The target is an HNH endonuclease family protein from Acinetobacter, possibly a single domain of it. The site is a mostly helical surface bordered by loops, one of them near the end of the chain.

Target sequence: GFKWYWEDKFINLVEDYMTKKHFYDSKTIKFILWQYENMLREKNRSGILLNKNLFNDYTIEHICPQNPEDTPHSEEFEKNYLHLAGNLALLTKSQNSQFSNKSFAIKQDLFKLTTLTSYSEIHSQNQWAEDEINSRHQKIMQFTQQYFDISAL

The starting design is a 70-residue minibinder that meets the site with two helices: RRRRRRRRRRAAISRLYRRRIQIVPDYFESSDDDDGGSSSSSRRRMERVLYDVIEELFDRHFELFEEEEE

The predicted pose of the binder on its target:
Amino acid sequence: GFKWYWEDKFINLVEDYMTKKHFYDSKTIKFILWQYENMLREKNRSGILLNKNLFNDYTIEHICPQNPEDTPHSEEFEKNYLHLAGNLALLTKSQNSQFSNKSFAIKQDLFKLTTLTSYSEIHSQNQWAEDEINSRHQKIMQFTQQYFDISAL
Amino acid sequence: RRRRRRRRRRAAISRLYRRRIQIVPDYFESSDDDDGGSSSSSRRRMERVLYDVIEELFDRHFELFEEEEE
Repeated sequence: GFKWYWEDKFINLVEDYMTKKHFYDSKTIKFILWQYENMLREKNRSGILLNKNLFNDYTIEHICPQNPEDTPHSEEFEKNYLHLAGNLALLTKSQNSQFSNKSFAIKQDLFKLTTLTSYSEIHSQNQWAEDEINSRHQKIMQFTQQYFDISAL
Repeated sequence: RRRRRRRRRRAAISRLYRRRIQIVPDYFESSDDDDGGSSSSSRRRMERVLYDVIEELFDRHFELFEEEEE
């Protein structure tokens, strides 16, 4: 019989789902970023995994903020980049309070003060725009494929 | 040891949902009687079903994570 566009591309469907339905607020993106952090900690053989009992003490922060104080985002940036997993970071609720009153430049400096391994990918950048968001996004997508065993057939 | 078991359990979950996603288009092809709308109406319904299956996939992995002891 005739087959639908999506049936042979499971990974493409998952990636599409992750860019839609306000995925950026989901418990699932927090879980993915949590496991991404633990993957990086395991690669650093002296690293200690995050304490699972503290999972609910973490929240999600947009690295490039949703409501910038200076220049509003273009429609294209809001549509294609702002809410990608590559623009999201895992923060404690205490850190989130510190970040909520700060510009991106200040948030970058605050990331340097934390112990999460994944922050080195963020604070080492000279800027945080489309290319940086997309680069981090691809790393998170590759991790998601491996962790959930959802590689294309 | 525990990592291998967890990886196998995750893989088993993903295989089940991958199979479910592969058969969804067949259901919509066999029930080509929508309310006289275009193919866009049937496509939107199929997309909603596929996203619900994917959401359930993620929920099952999260439930496995919650059940695991440290």

All structures and effects here are model predictions, and no binding has been measured. Substitutions always refer to the binder, and each candidate is compared with the template, meaning the best design so far.

The first candidate is D52->I + F58->L. D52 has no lasting contact, while F58 lies against target V14, Y17, M18, T28 and F148. The pair is computed to be unfavorable. Leucine no longer reaches target V14 or M18, so it may underfill this hydrophobic pocket, though I52, still off the interface, could contribute.

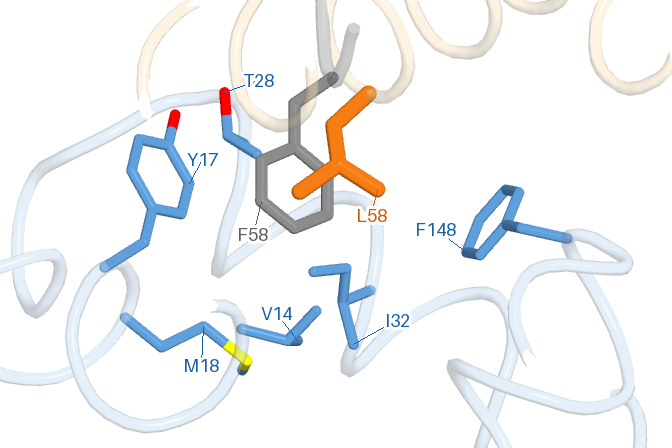
F58->L beside target V14, Y17, M18 and F148, with the old side chain gray, the new one orange and target residues blue. Each close-up shows one of several predicted models, with close polar atoms joined by dashes; some don't hold up in repeat predictions, and the text doesn't count them.

Next, F58->T + F62->K changes the same position along with F62, which rests on target K27, F31 and F55. This is computed to be strongly unfavorable, and the model cannot place the binder reliably. Polar side chains probably make poor cover for this greasy surface, and lysine would bring a like charge near target K27.

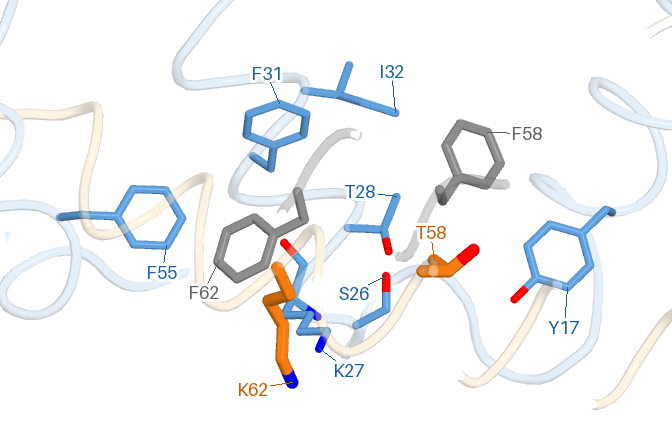
F58->T + F62->K laid onto the earlier pose, near target Y17, K27, F31 and F55.

In I21->L + F65->L, the original I21 touches target F10, and F65 touches target F31, W34, K52 and F55. The computed effect is very unfavorable. No dependable binding mode emerges, which leaves lost aromatic packing at 65 as only a guess.

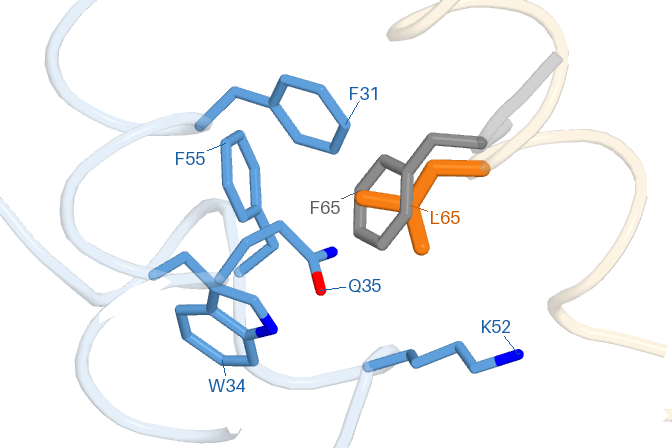
F65->L with target F31, W34, K52 and F55.

L50->Y + E66->L replaces a leucine resting on target L13 and a glutamate hydrogen-bonded through backbone to target K52. It is computed to be favorable and becomes the template. Y50 keeps target L13 and adds packing and a hydrogen bond with target K9, while L66 retains the backbone bond. Tyrosine plausibly suits a spot where hydrophobic surface meets a charged side chain.

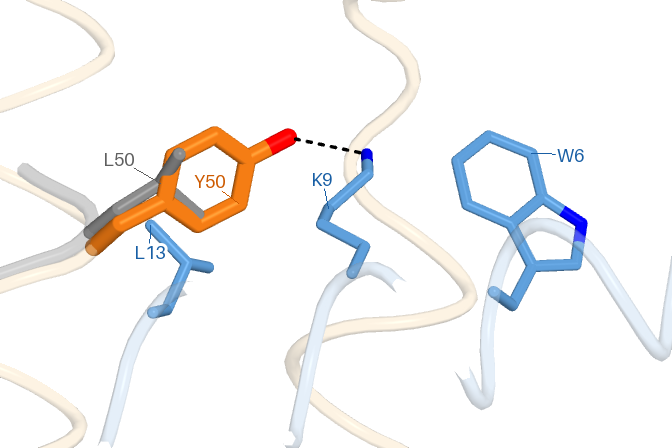
L50->Y beside target W6, K9 and L13.

With L57->F + E69->D, the outgoing L57 sits on target F10 and E69 only grazes target K52. The result is computed to be neutral. F57 also reaches target F148 and I150, but binder R3 loses its salt bridge to target E42, so gains and losses may cancel.

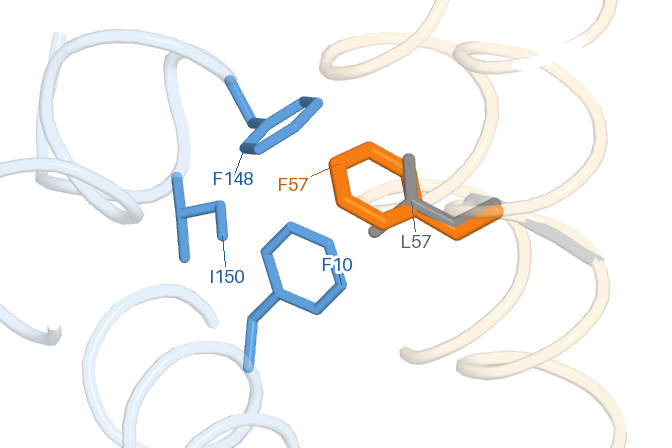
L57->F among target F10, F148 and I150.

I21->V + L66->E shortens I21, now against target K9, F10 and L13, and restores glutamate at 66, which bonds to target K52. The change is computed to make little difference. Valine keeps the same neighbors and the backbone bond at 66 persists, hinting that Y50 supplied the earlier gain.

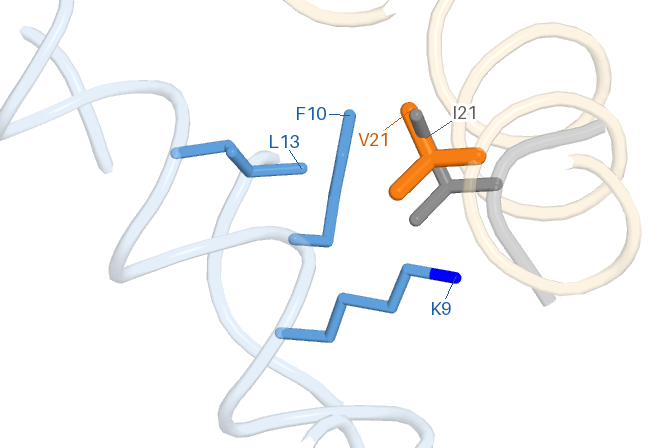
I21->V against target K9, F10 and L13.

Then comes H61->N + F65->L. H61 touches target F31 and F148, and F65 covers target F31, W34, Q35 and K52. These substitutions are computed to be highly unfavorable. N61 keeps its partners, whereas L65 holds only target F31 and the backbone bond to K52. Both L65 candidates fare badly, but neither isolates it.

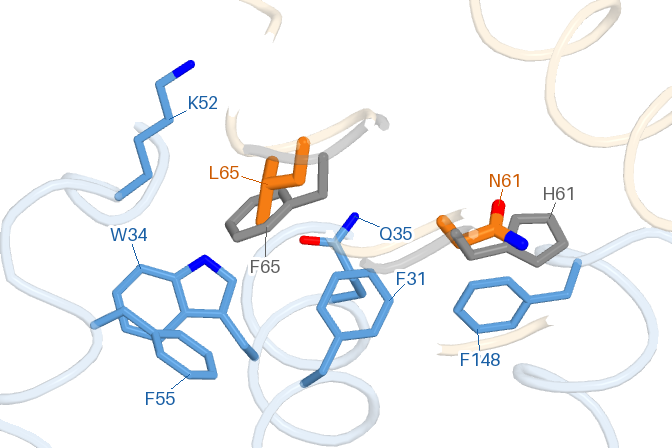
H61->N + F65->L near target F31, W34, Q35 and F148.

Y27->L + E69->Q alters two loop residues, Y27 with no regular contact and E69 brushing target K52. The computed effect is negligible. Neither replacement engages the target any further, as expected at the margins.

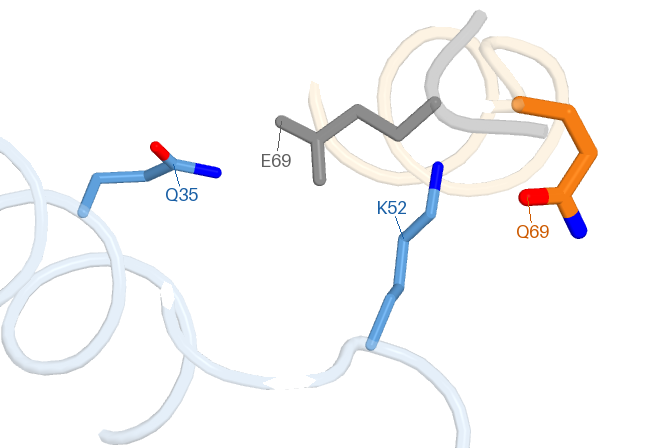
E69->Q near target Q35 and K52.

I21->M + F65->M revisits I21, on target K9, F10 and L13, and F65, on target F31, W34, Q35 and K52. This candidate is computed to be about level with the template. M21 drops target K9, and M65 keeps just what L65 kept. Contacts therefore do not explain the difference from leucine, though methionine's flexibility may help.

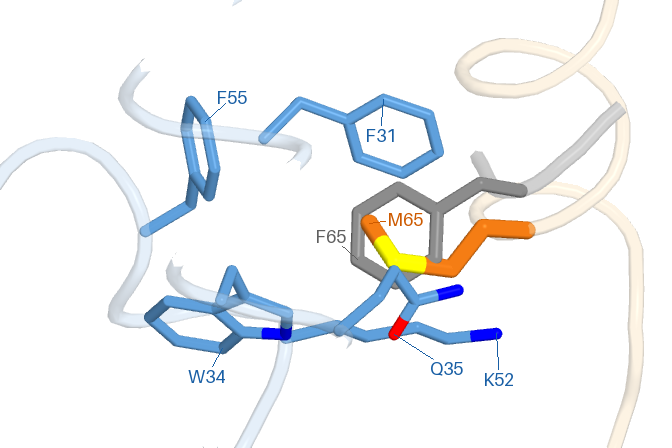
F65->M with target F31, W34, Q35 and K52.

F65->W + E70->Q changes that phenylalanine again, together with E70, which has no lasting partner. The combination is computed to be favorable, and both substitutions enter the template. W65 keeps the phenylalanine's contacts and adds target F55, while Q70 skims target K52. The broader ring probably covers this aromatic patch better, although its effect is not separated from that of Q70.

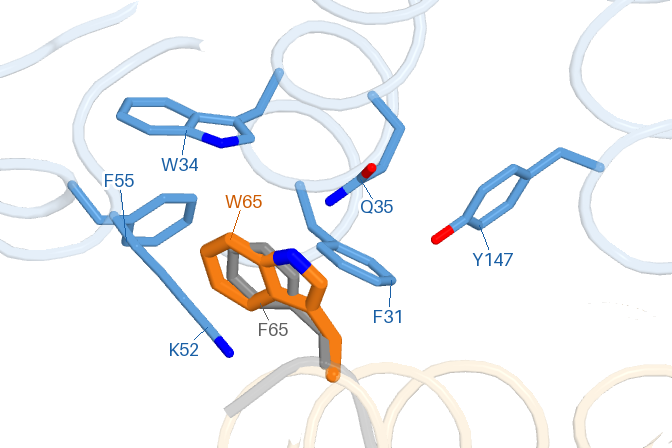
F65->W among target F31, W34, Q35, K52 and F55.

In I21->D + Y51->M, I21 starts against target W6, K9, F10 and L13, and Y51 against target D16, Y17 and K20. The pair is computed to be unfavorable. M51 trades target K20 for L13, D21 nearly leaves the surface, and the binder repositions, parting its R10 from target Y147. A carboxylate facing hydrophobic residues is a likely cause.

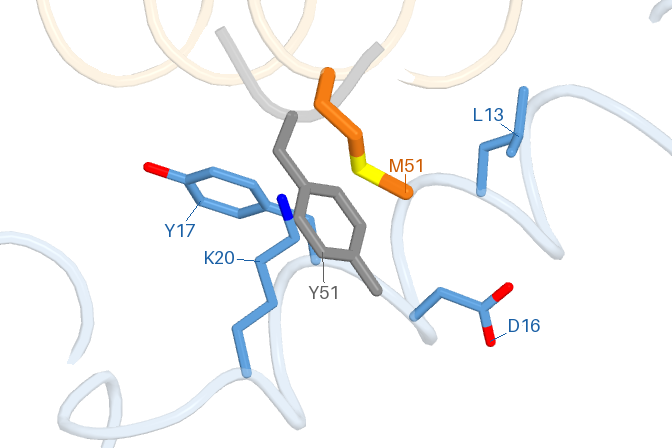
Y51->M beside target L13, D16, Y17 and K20.

S14->T + E55->Q involves S14, which touches target D149 and hydrogen-bonds to the backbone of target F148, and E55, which leans on target Y17. Computed to be favorable, it takes over as the template. T14 keeps the bond and now contacts target F10 and I150, presumably helped by its extra methyl. Q55 hydrogen-bonds to target Y17 and T28, and its amide can donate as well as accept. Either substitution could carry the gain.

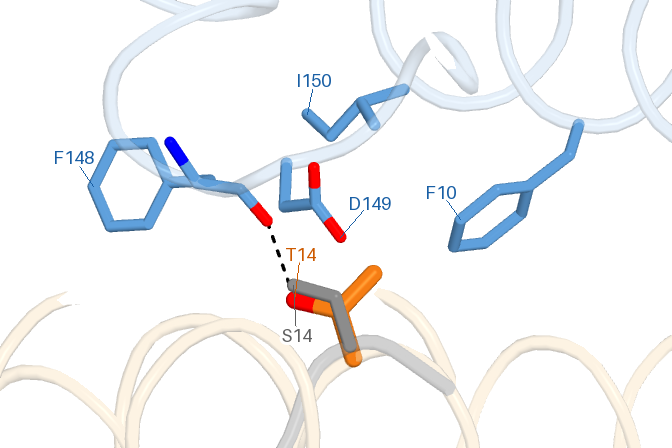
S14->T near target F10, F148, D149 and I150.

I21->A + I54->V trims I21, on target F10 and L13, and I54, on target F10, V14 and Y17. The outcome is computed to be essentially unchanged. A21 still reaches target F10, and V54 exchanges target F10 for L13, so smaller nonpolar residues seem adequate here.

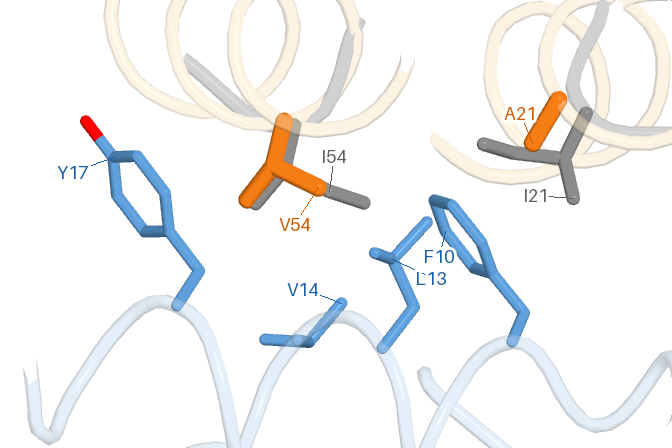
I21->A + I54->V against target F10, L13, V14 and Y17.

For R10->K + E68->Y, R10 lies along target Y147 and bonds to its backbone, while E68 has a backbone bond to target K52. The computed effect is unfavorable. K10 keeps the hydrogen bond but loses the packing, perhaps for lack of arginine's flat guanidinium group. Y68 loses its bond, so either could be responsible.

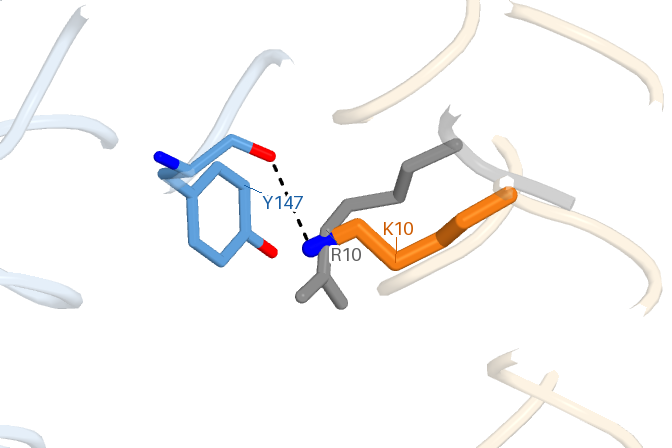
R10->K beside target Y147.

R18->A + Y51->D removes R18, which touches target F10 and bonds to the backbone of target D149 and I150, and Y51, which bonds to target D16 and rests on target Y17. Overall this is computed to be neutral. A18 contacts target F10 and L153, and D51 forms a salt bridge with target K20 that may offset the lost hydrogen bonds.

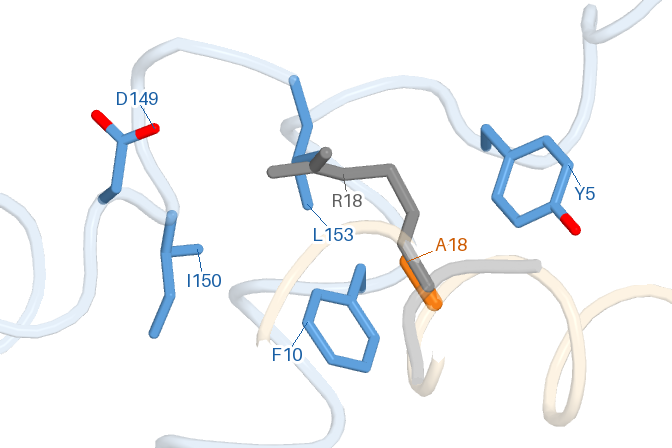
R18->A near target F10, D149, I150 and L153.

With Q22->E + D26->R, Q22 begins on target W6 and D26 lightly brushes target Y5 and K9. No appreciable change is computed. Neither new residue holds a contact, suggesting that this edge contributes little.

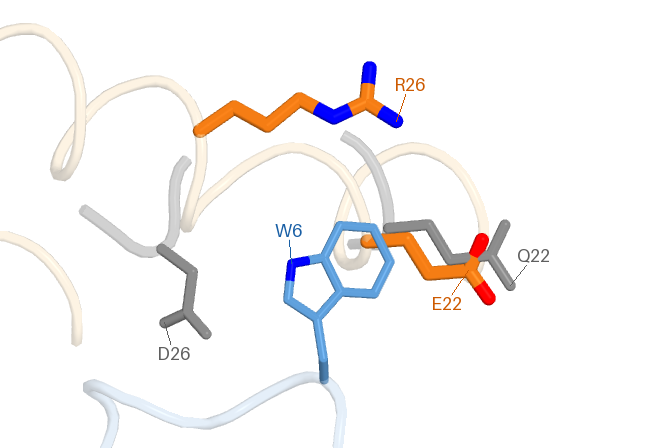
Q22->E + D26->R near target W6, with the old binder laid onto the new pose.

R18->A + I21->A replaces R18, at target F10, D149 and I150, and I21, at target F10 and L13. It is computed to be severely unfavorable. Neither alanine stays on the target, and the binder moves, losing its hold on target Y147. Each alanine was tolerated in another pairing, so the two larger side chains may back each other up around target F10.

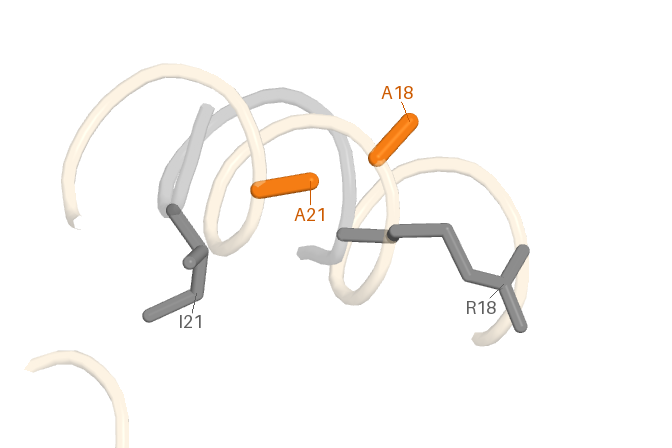
R18->A + I21->A, with the old binder laid onto the new pose and no target residue close enough to draw.

The best design carries L50->Y + E66->L, F65->W + E70->Q and S14->T + E55->Q. It is computed to be far more favorable than the start, with a confidently predicted interface.

Final sequence: RRRRRRRRRRAAITRLYRRRIQIVPDYFESSDDDDGGSSSSSRRRMERVYYDVIQELFDRHFELWLEEEQ

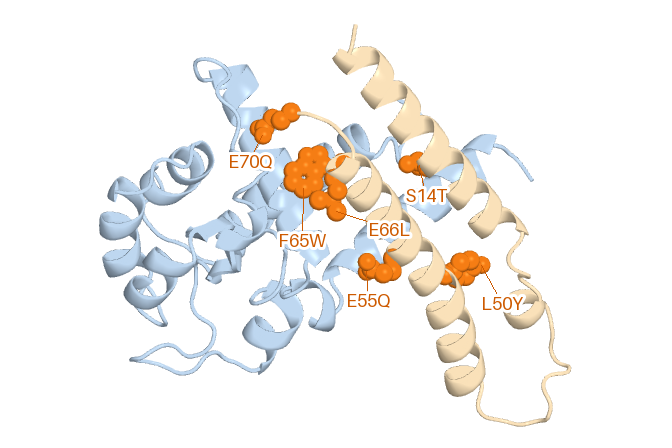
The whole final complex, with the target pale blue, the binder pale orange and side chains that differ from the start as orange spheres.

For this target, the predictions favor an aromatic face on the binder's second helix: F58 in the pocket around target V14, M18 and F148, F62 over target F31 and F55, and W65 reaching target W34. Around it, they favor binder side chains that both pack and hydrogen-bond, namely Y50 at target K9, Q55 at target Y17 and T28, T14 at target F148 and R10 at target Y147. Binder positions 54 and 57 accept some variation in nonpolar size, and 22, 26, 27 and 69 look permissive.

The predictions weigh against small or polar residues at binder positions 58 and 62, leucine at 65, aspartate at 21, and trimming 18 and 21 together. Since every substitution was tested with a partner, these single-position preferences remain inferences.